# Antibody variants against an Actinomycetota anti-sigma factor antagonist

The target is an anti-sigma factor antagonist from Actinomycetota: MPLTTTSTSTADSVVITLVGDLDAAGAPILADDVERALQRDVKRLVLDLNELNYLSSAGLRQLVYAQQKMNDDVQIVLVGANTRVAQTIRLVGFDQSVVMTDQLPE

The starting Fv, with heavy (H:) and light (L:) chains each numbered sequentially: VH: QVQLVQSGAEVKKPGASVKVSCKASGYTFTDYYINWMRQAPGQGLEWMGWIRPANGETKYADKFQGRVTFTLDTSISTAYMELSRLRSDDTAVYYCARSAGATTSFTYWGQGTLVTVSS VL: DVVMTQSPLSLPVTLGQPASISCRSSQSVQDFLGINRLHWYLQKPGQSPQLLIYKASSRASGVPDRFSGSGSGTDFTLKISRVEAEDVGVYYCMQNLQLPATFGQGTKLEIK

The predicted pose of the binder on its target:
Amino acid sequence: MPLTTTSTSTADSVVITLVGDLDAAGAPILADDVERALQRDVKRLVLDLNELNYLSSAGLRQLVYAQQKMNDDVQIVLVGANTRVAQTIRLVGFDQSVVMTDQLPE
Amino acid sequence: QVQLVQSGAEVKKPGASVKVSCKASGYTFTDYYINWMRQAPGQGLEWMGWIRPANGETKYADKFQGRVTFTLDTSISTAYMELSRLRSDDTAVYYCARSAGATTSFTYWGQGTLVTVSS
Amino acid sequence: DVVMTQSPLSLPVTLGQPASISCRSSQSVQDFLGINRLHWYLQKPGQSPQLLIYKASSRASGVPDRFSGSGSGTDFTLKISRVEAEDVGVYYCMQNLQLPATFGQGTKLEIK
Repeated sequence: MPLTTTSTSTADSVVITLVGDLDAAGAPILADDVERALQRDVKRLVLDLNELNYLSSAGLRQLVYAQQKMNDDVQIVLVGANTRVAQTIRLVGFDQSVVMTDQLPE
Repeated sequence: QVQLVQSGAEVKKPGASVKVSCKASGYTFTDYYINWMRQAPGQGLEWMGWIRPANGETKYADKFQGRVTFTLDTSISTAYMELSRLRSDDTAVYYCARSAGATTSFTYWGQGTLVTVSS
Repeated sequence: DVVMTQSPLSLPVTLGQPASISCRSSQSVQDFLGINRLHWYLQKPGQSPQLLIYKASSRASGVPDRFSGSGSGTDFTLKISRVEAEDVGVYYCMQNLQLPATFGQGTKLEIK
């Protein structure tokens, strides 16, 4: 299922909602959203994964790349990853540098 | 704008406990880890552990396991470190510091709290 | 525990000259994603530590470009291209890939 995204902003956060599959085709779509968040000098990037069905290795590389481009002090929050997606993230240790949660932050 | 402000210096006798506070401001307290370090006079830095304000999860360095307790009061954005059964070699400056994750850098540090343990 | 070994421990430098500090870890501090969880801090006299370099080579906000970090795995280097008076203090490397997080012994940089 092709990735679609929507973005919302607050004073110091951007929330990107991902629907479908984050794969090689979806990676550039997320990259564009992240680049816009970088221009806003955000303190927090929230990725809402509640409707994300699938995460490929290309998609995972995009998540890692997004983090690498940000200041180490920017909080990255992954919300609502399904069991398979969460396991993939934990297996490579990416969860040690981000926050994983079931609830969108306020 | 991000600030971590620690409680003032303490003088304790061996066998007592000390509780150091670290009040956070300028950010959402529950989004970041609080790490605790100490530095004995003229010595290097030593990591004691971290606490996650989001869920209360803690990790303690083995050296301090059983003597140190990290706690929170999220209503006032404050973390606490309590060290019990103090010895003279616990004399140190104690620091809190914020990190975005368990393996990320410590980007903001408190000013430090001198704890002196003497008879 | 991962032992972090810095050299030299004392580093007298003439103003305007380069400085180089080595940090070696007893185990790799590179994670499965290829990211080195190795960070450098400066503690100026009478101050709290401040972040200089994170993930081996990235400069923290506000850190001048005369500071650079390099290395991977077990061997890391912090370089100052031209030492200035405000660079005086103790430099620490730290790894936090493996618990407990551990610091090097520190390198005291002084102007001679």

All structures and binding outcomes here are computed predictions, untested by experiment.

## Candidate 1

H:Tyr32Arg + H:Gly101Ala: a better predicted binder than the start, and the new incumbent. Arginine keeps tyrosine's hydrogen bonds to the backbone of target Lys43 and Asp73, although position 32 loses its contacts with target Gln75 and H:Asp31 stops packing there. Alanine rests against target Ser97 and Val98, where glycine only grazes the surface. Its methyl group may fill a small gap, but neither swap is tested alone.

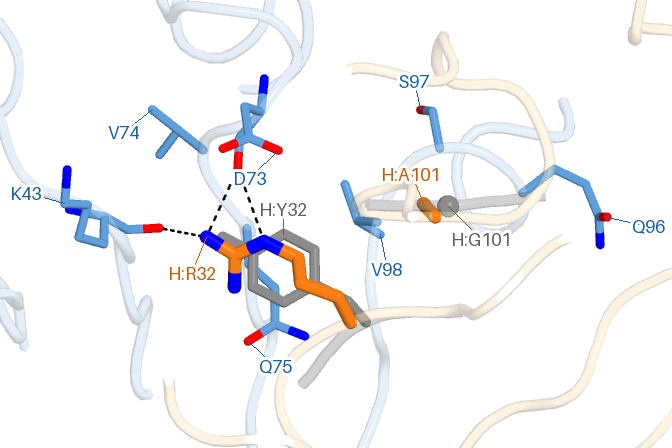
H:Tyr32Arg + H:Gly101Ala near target Lys43, Asp73, Ser97 and Val98, with old side chains gray, new ones orange and target residues blue. Each close-up shows one of several predicted models, with close polar atoms joined by dashes; the discussion ignores those that don't recur across predictions.

## Candidate 2

With H:Ala100His + L:Arg37Leu, predicted binding drops sharply, and the incumbent stays. No reliable complex emerges, so only the old contacts offer clues. Histidine may crowd the target's Asp72 to Gln75 stretch, which alanine just reaches, and leucine cannot replace arginine's hydrogen bond to target Ser97.

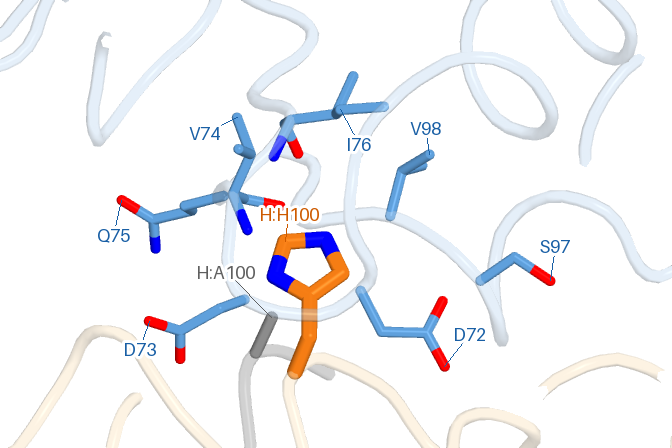
H:Ala100His beside target Asp72, Asp73, Val74 and Gln75.

## Candidate 3

The computed effect of H:Arg32His + H:Ala101Leu on binding is strongly unfavorable. The antibody cannot be placed with confidence. Histidine may fall short of the backbone of target Lys43 and Asp73, while leucine may overfill alanine's space against target Ser97 and Val98.

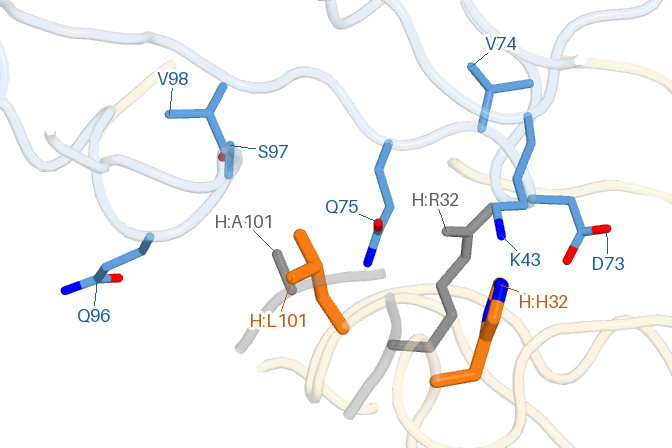
H:Arg32His + H:Ala101Leu with target Lys43, Asp73, Ser97 and Val98.

## Candidate 4

H:Arg32Gln + H:Thr104His + H:Ser105Gly: a far worse predicted binder, with no dependable pose. In the incumbent, H:Thr104 lies against target Asp72, and H:Ser105 hydrogen-bonds to it through both backbone and side chain. Glycine removes the hydroxyl and histidine adds bulk, plausibly loosening this grip, though the shorter, neutral side chain at H:32 could also contribute.

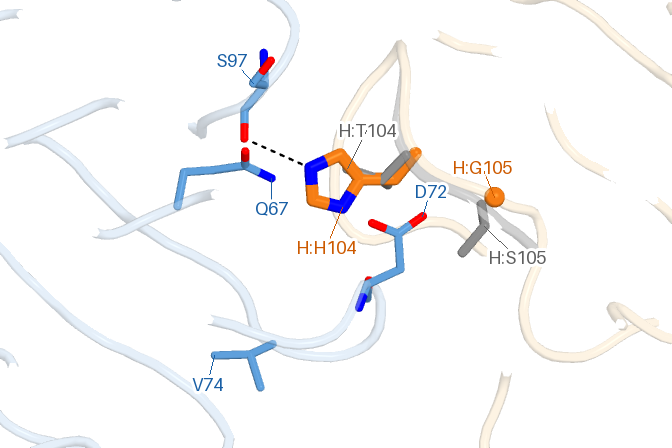
H:Thr104His + H:Ser105Gly near target Gln67, Asp72 and Ser97.

## Candidate 5

With H:Asp31Ser + H:Ala102Pro + L:Phe32Leu, predicted binding goes up, and all three swaps enter the incumbent. Serine gives up a salt bridge with target Arg44 but keeps the backbone hydrogen bond to target Gln75. Proline, which has no amide hydrogen, loses a backbone bond with target Gln96 while still leaning on it. Leucine takes over phenylalanine's contact with target Val92.

Elsewhere, H:Ala100 gains a backbone bond to target Gln75, and H:Arg32 sits close to the like charge of target Arg44. These mixed changes do not clearly explain the gain, although proline may usefully stiffen CDR-H3.

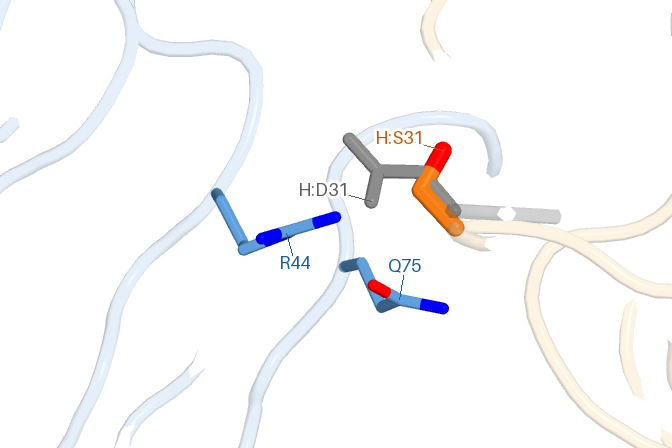
H:Asp31Ser beside target Arg44 and Gln75.

## Candidate 6

For H:Pro102Asn + H:Tyr108Phe + L:Ile35Leu, the modelled effect on binding is severely unfavorable. No trustworthy pose is available. The original residues meet target Gln96, Asp73 (only lightly) and Gln68, respectively. A looser loop, a missing hydroxyl or altered branching could each be responsible.

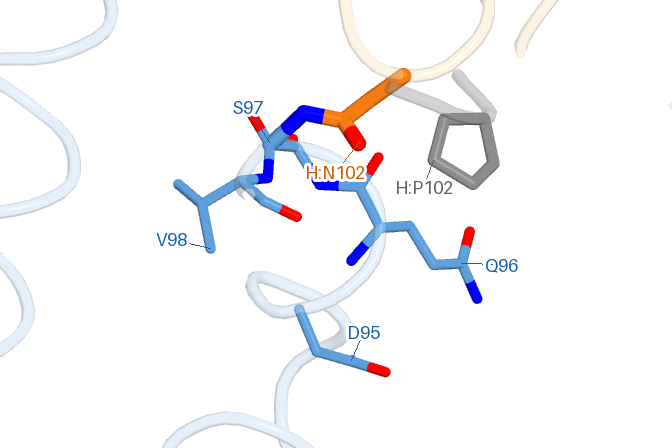
H:Pro102Asn beside target Asp95, Gln96, Ser97 and Val98.

## Candidate 7

H:Tyr108Phe + L:Tyr54Asp: a much weaker predicted binder, whose placement is uncertain. The framework residue L:Tyr54 covers target Asn71 and Asp72, so aspartate would replace a broad ring with a negative charge beside another. Repulsion is plausible, but H:Tyr108Phe, near target Asp73, also features in candidate 6 and cannot be assumed harmless.

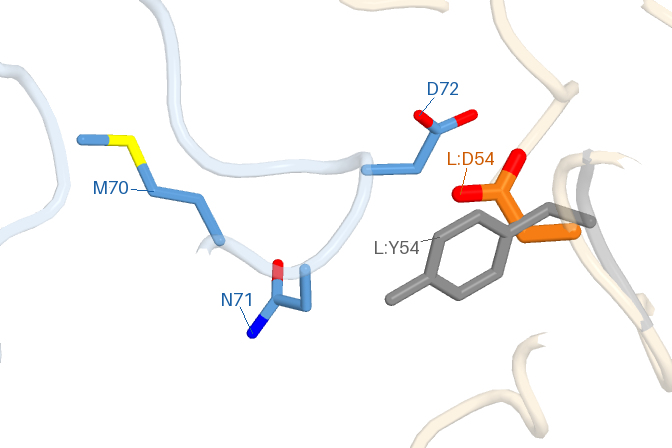
L:Tyr54Asp, laid onto the incumbent's pose, near target Met70, Asn71 and Asp72.

## Candidate 8

What happens to predicted binding with H:Arg32Lys + H:Ala101Asn + L:Leu33Ile is that it falls steeply. Without a credible complex, the causes are conjectural. Lysine offers fewer ways than arginine to bond with the backbone of target Lys43 and Asp73. Asparagine brings polar bulk to target Ser97 and Val98, and isoleucine reshapes the side chain facing target Val64, Val92 and Phe94.

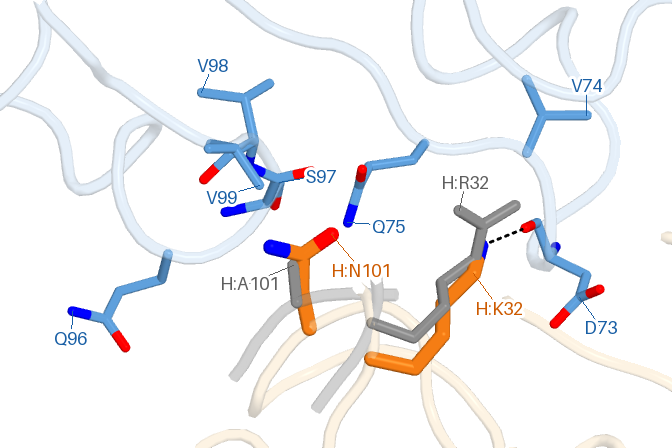
H:Arg32Lys + H:Ala101Asn near target Asp73, Gln75, Ser97 and Val98.

## Candidate 9

The predicted effect of H:Ser31Asn + H:Arg98His on binding is unfavorable. Histidine scarcely reaches target Asp73, with which H:Arg98 forms a salt bridge. Asparagine adds a hydrogen bond to target Arg44, and H:Arg32 picks up its own salt bridge with Asp73. These gains apparently do not compensate, suggesting that the original charge pair matters.

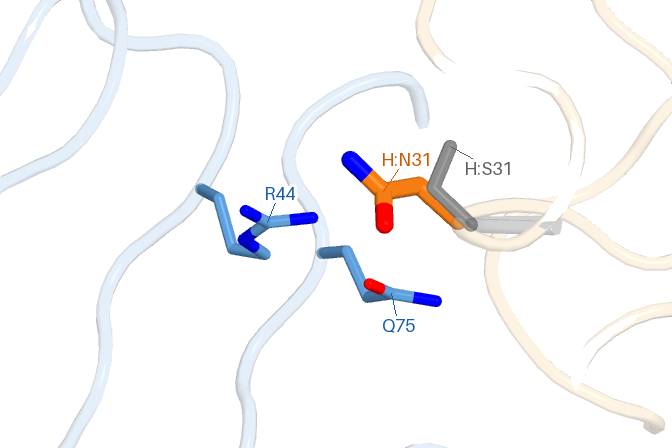
H:Ser31Asn with target Arg44 and Gln75.

## Candidate 10

H:Ser31Ala + H:Arg98Asn + H:Pro102Ser: a far poorer predicted binder, lacking a reliable pose. Neutral asparagine cannot form the salt bridge with target Asp73, and serine may relax the loop beside target Gln96. Alanine could in principle keep the bond to target Gln75, which uses the binder's backbone.

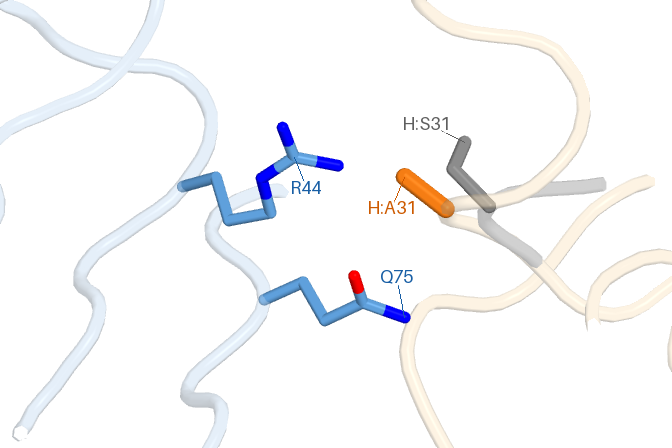
H:Ser31Ala near target Arg44 and Gln75.

## Candidate 11

With H:Thr103Ser + L:Gln98Asp, expected binding goes down. Serine retains the packing and backbone pairing with target Gln96, but in this model lacks the side-chain hydrogen bond to that residue's backbone. Threonine's methyl group may help orient the hydroxyl. Neither residue at L:98 contacts the target consistently, so any effect there is probably indirect.

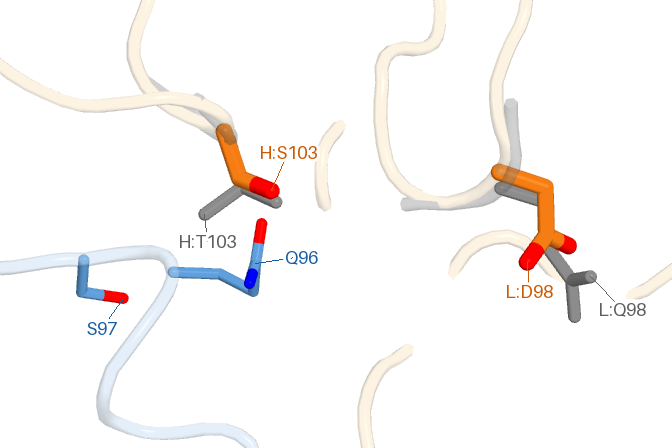
H:Thr103Ser + L:Gln98Asp, shown with target Gln96 and Ser97.

## Candidate 12

For H:Arg32Tyr + H:Phe106Leu, the computed effect on binding is adverse. Tyrosine preserves the bonds to the backbone of target Lys43 and Asp73, still lies against Gln75, and removes the like charge near target Arg44. H:Thr104 also gains contact with target Ser97. The contacts therefore leave the loss unexplained. H:106 has no steady target partner, though it may support the loop from within.

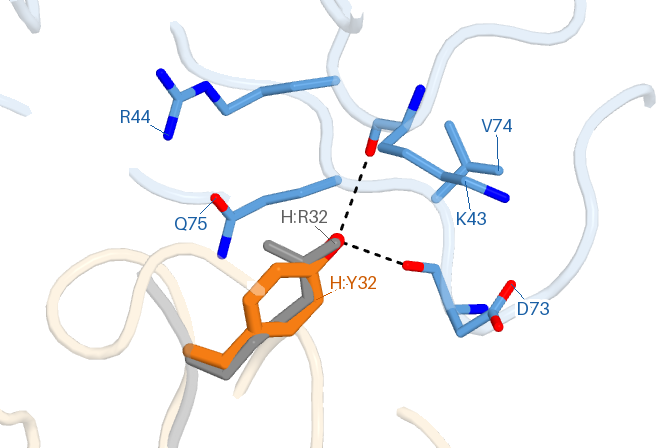
H:Arg32Tyr among target Lys43, Arg44, Asp73 and Gln75.

## Candidate 13

H:Arg32Tyr + H:Thr103Ser: a worse predicted binder. Both positions keep their hydrogen bonds, including the one to target Gln96 that is missing in candidate 11. H:Arg52 additionally bonds to the backbone of target Met100, and L:Lys55 forms a salt bridge with target Asp72. Again the contacts do not account for the decline.

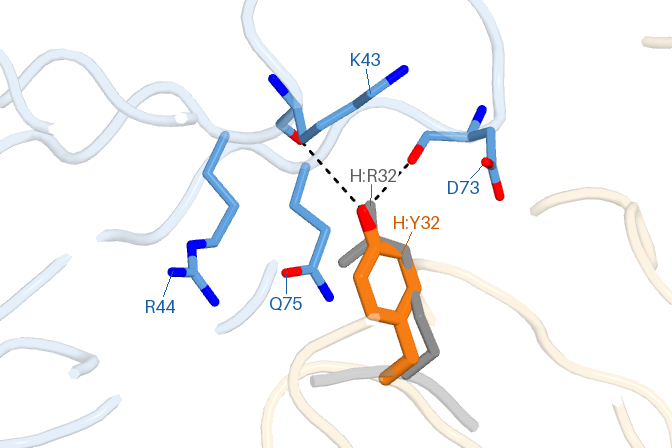
H:Arg32Tyr facing target Lys43, Arg44, Asp73 and Gln75.

## Candidate 14

With H:Ser31Thr + H:Arg52Phe, predicted binding rises, and this candidate becomes the incumbent. Threonine keeps the backbone bond to target Gln75 and adds packing against target Arg44. In CDR-H2, phenylalanine settles on target Val99, where arginine only brushes Val99 and Met100. Closer packing on the target's strands is a likely benefit, although the two contributions cannot be separated.

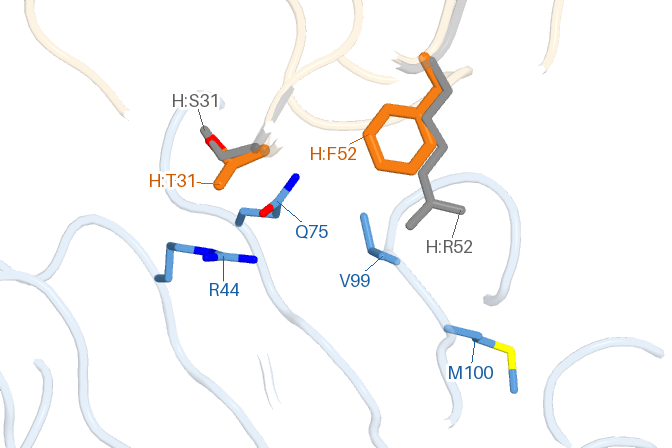
H:Ser31Thr + H:Arg52Phe with target Arg44, Gln75, Val99 and Met100.

## Candidate 15

The modelled effect of H:Arg32Tyr + L:Leu33Ile on binding is unfavorable. Tyrosine holds the backbone of target Asp73 but loses hydrogen bonds to target Lys43 and Gln75, and H:Ala100 no longer rests on Asp73. Isoleucine keeps leucine's partners, target Val64, Val92 and Phe94, which tentatively points to the heavy-chain swap.

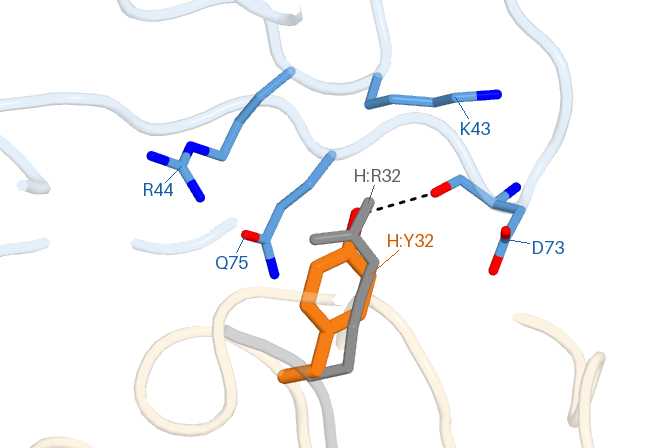
H:Arg32Tyr beside target Lys43, Arg44, Asp73 and Gln75.

## Candidate 16

H:Phe52Val + L:Leu32Val: a far worse predicted binder. H:Val52 loses target Val99, L:Val32 only skims target Val92, and H:Arg32 drops its hydrogen bond to target Gln75. Valine is hydrophobic but appears too short for either position.

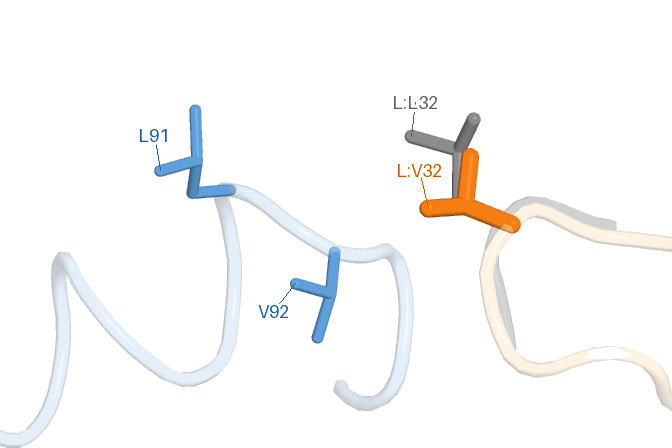
L:Leu32Val near target Leu91 and Val92.

## Candidate 17

With H:Thr31Ser + H:Ala100Pro + L:Leu33Phe, predicted binding declines, and the incumbent stands. Serine forfeits the packing against target Arg44, while proline retains alanine's contacts with target Asp73 and Gln75. Phenylalanine keeps target Val64 and Val92 but trades Phe94 for Leu60. H:Arg32 also loses its bond to the backbone of target Asp73, so several losses may combine.

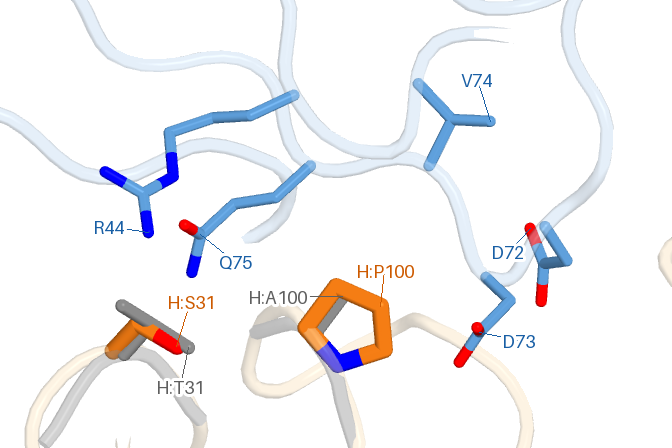
H:Thr31Ser + H:Ala100Pro near target Arg44, Asp73 and Gln75.

## What the predictions favor

Candidate 14 is the best overall, with a confidently modelled interface and far better predicted binding than the start. It carries H:Asp31Thr + H:Tyr32Arg + H:Arg52Phe + H:Gly101Ala + H:Ala102Pro + L:Phe32Leu.

Its sequence: VH: QVQLVQSGAEVKKPGASVKVSCKASGYTFTTRYINWMRQAPGQGLEWMGWIFPANGETKYADKFQGRVTFTLDTSISTAYMELSRLRSDDTAVYYCARSAAPTTSFTYWGQGTLVTVSS VL: DVVMTQSPLSLPVTLGQPASISCRSSQSVQDLLGINRLHWYLQKPGQSPQLLIYKASSRASGVPDRFSGSGSGTDFTLKISRVEAEDVGVYYCMQNLQLPATFGQGTKLEIK

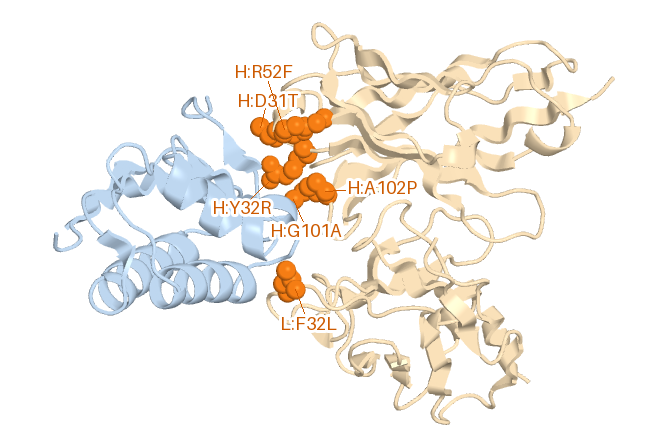
The whole final complex, with the target pale blue, the binder pale orange and side chains that differ from the start as orange spheres.

The predictions favor charged and polar partners for the target's acidic loop. H:Arg98 and H:Thr107 bond to target Asp73 with H:Tyr108 alongside, while H:Ser105 bonds to target Asp72, flanked by H:Thr104 and L:Tyr54. Nearby, H:Arg32 reaches the target backbone and joins H:Thr31 in holding target Gln75. H:Thr103 and L:Arg37 supply hydrogen bonds to target Gln96 and Ser97.

Nonpolar positions appear to depend on size. The models prefer alanine at H:100 and H:101, followed by proline, but longer side chains for the target's hydrophobic surfaces: H:Phe52 on Val99, L:Leu32 on Val92, and L:Leu33 among Val64, Val92 and Phe94.

Because every candidate combines swaps, these preferences remain inferences. On that basis, the predictions argue against enlarging the CDR-H3 alanines, replacing H:Arg32 or H:Arg98, placing an acid or removing a hydroxyl beside target Asp72, and shortening the side chains that reach target Val92 and Val99.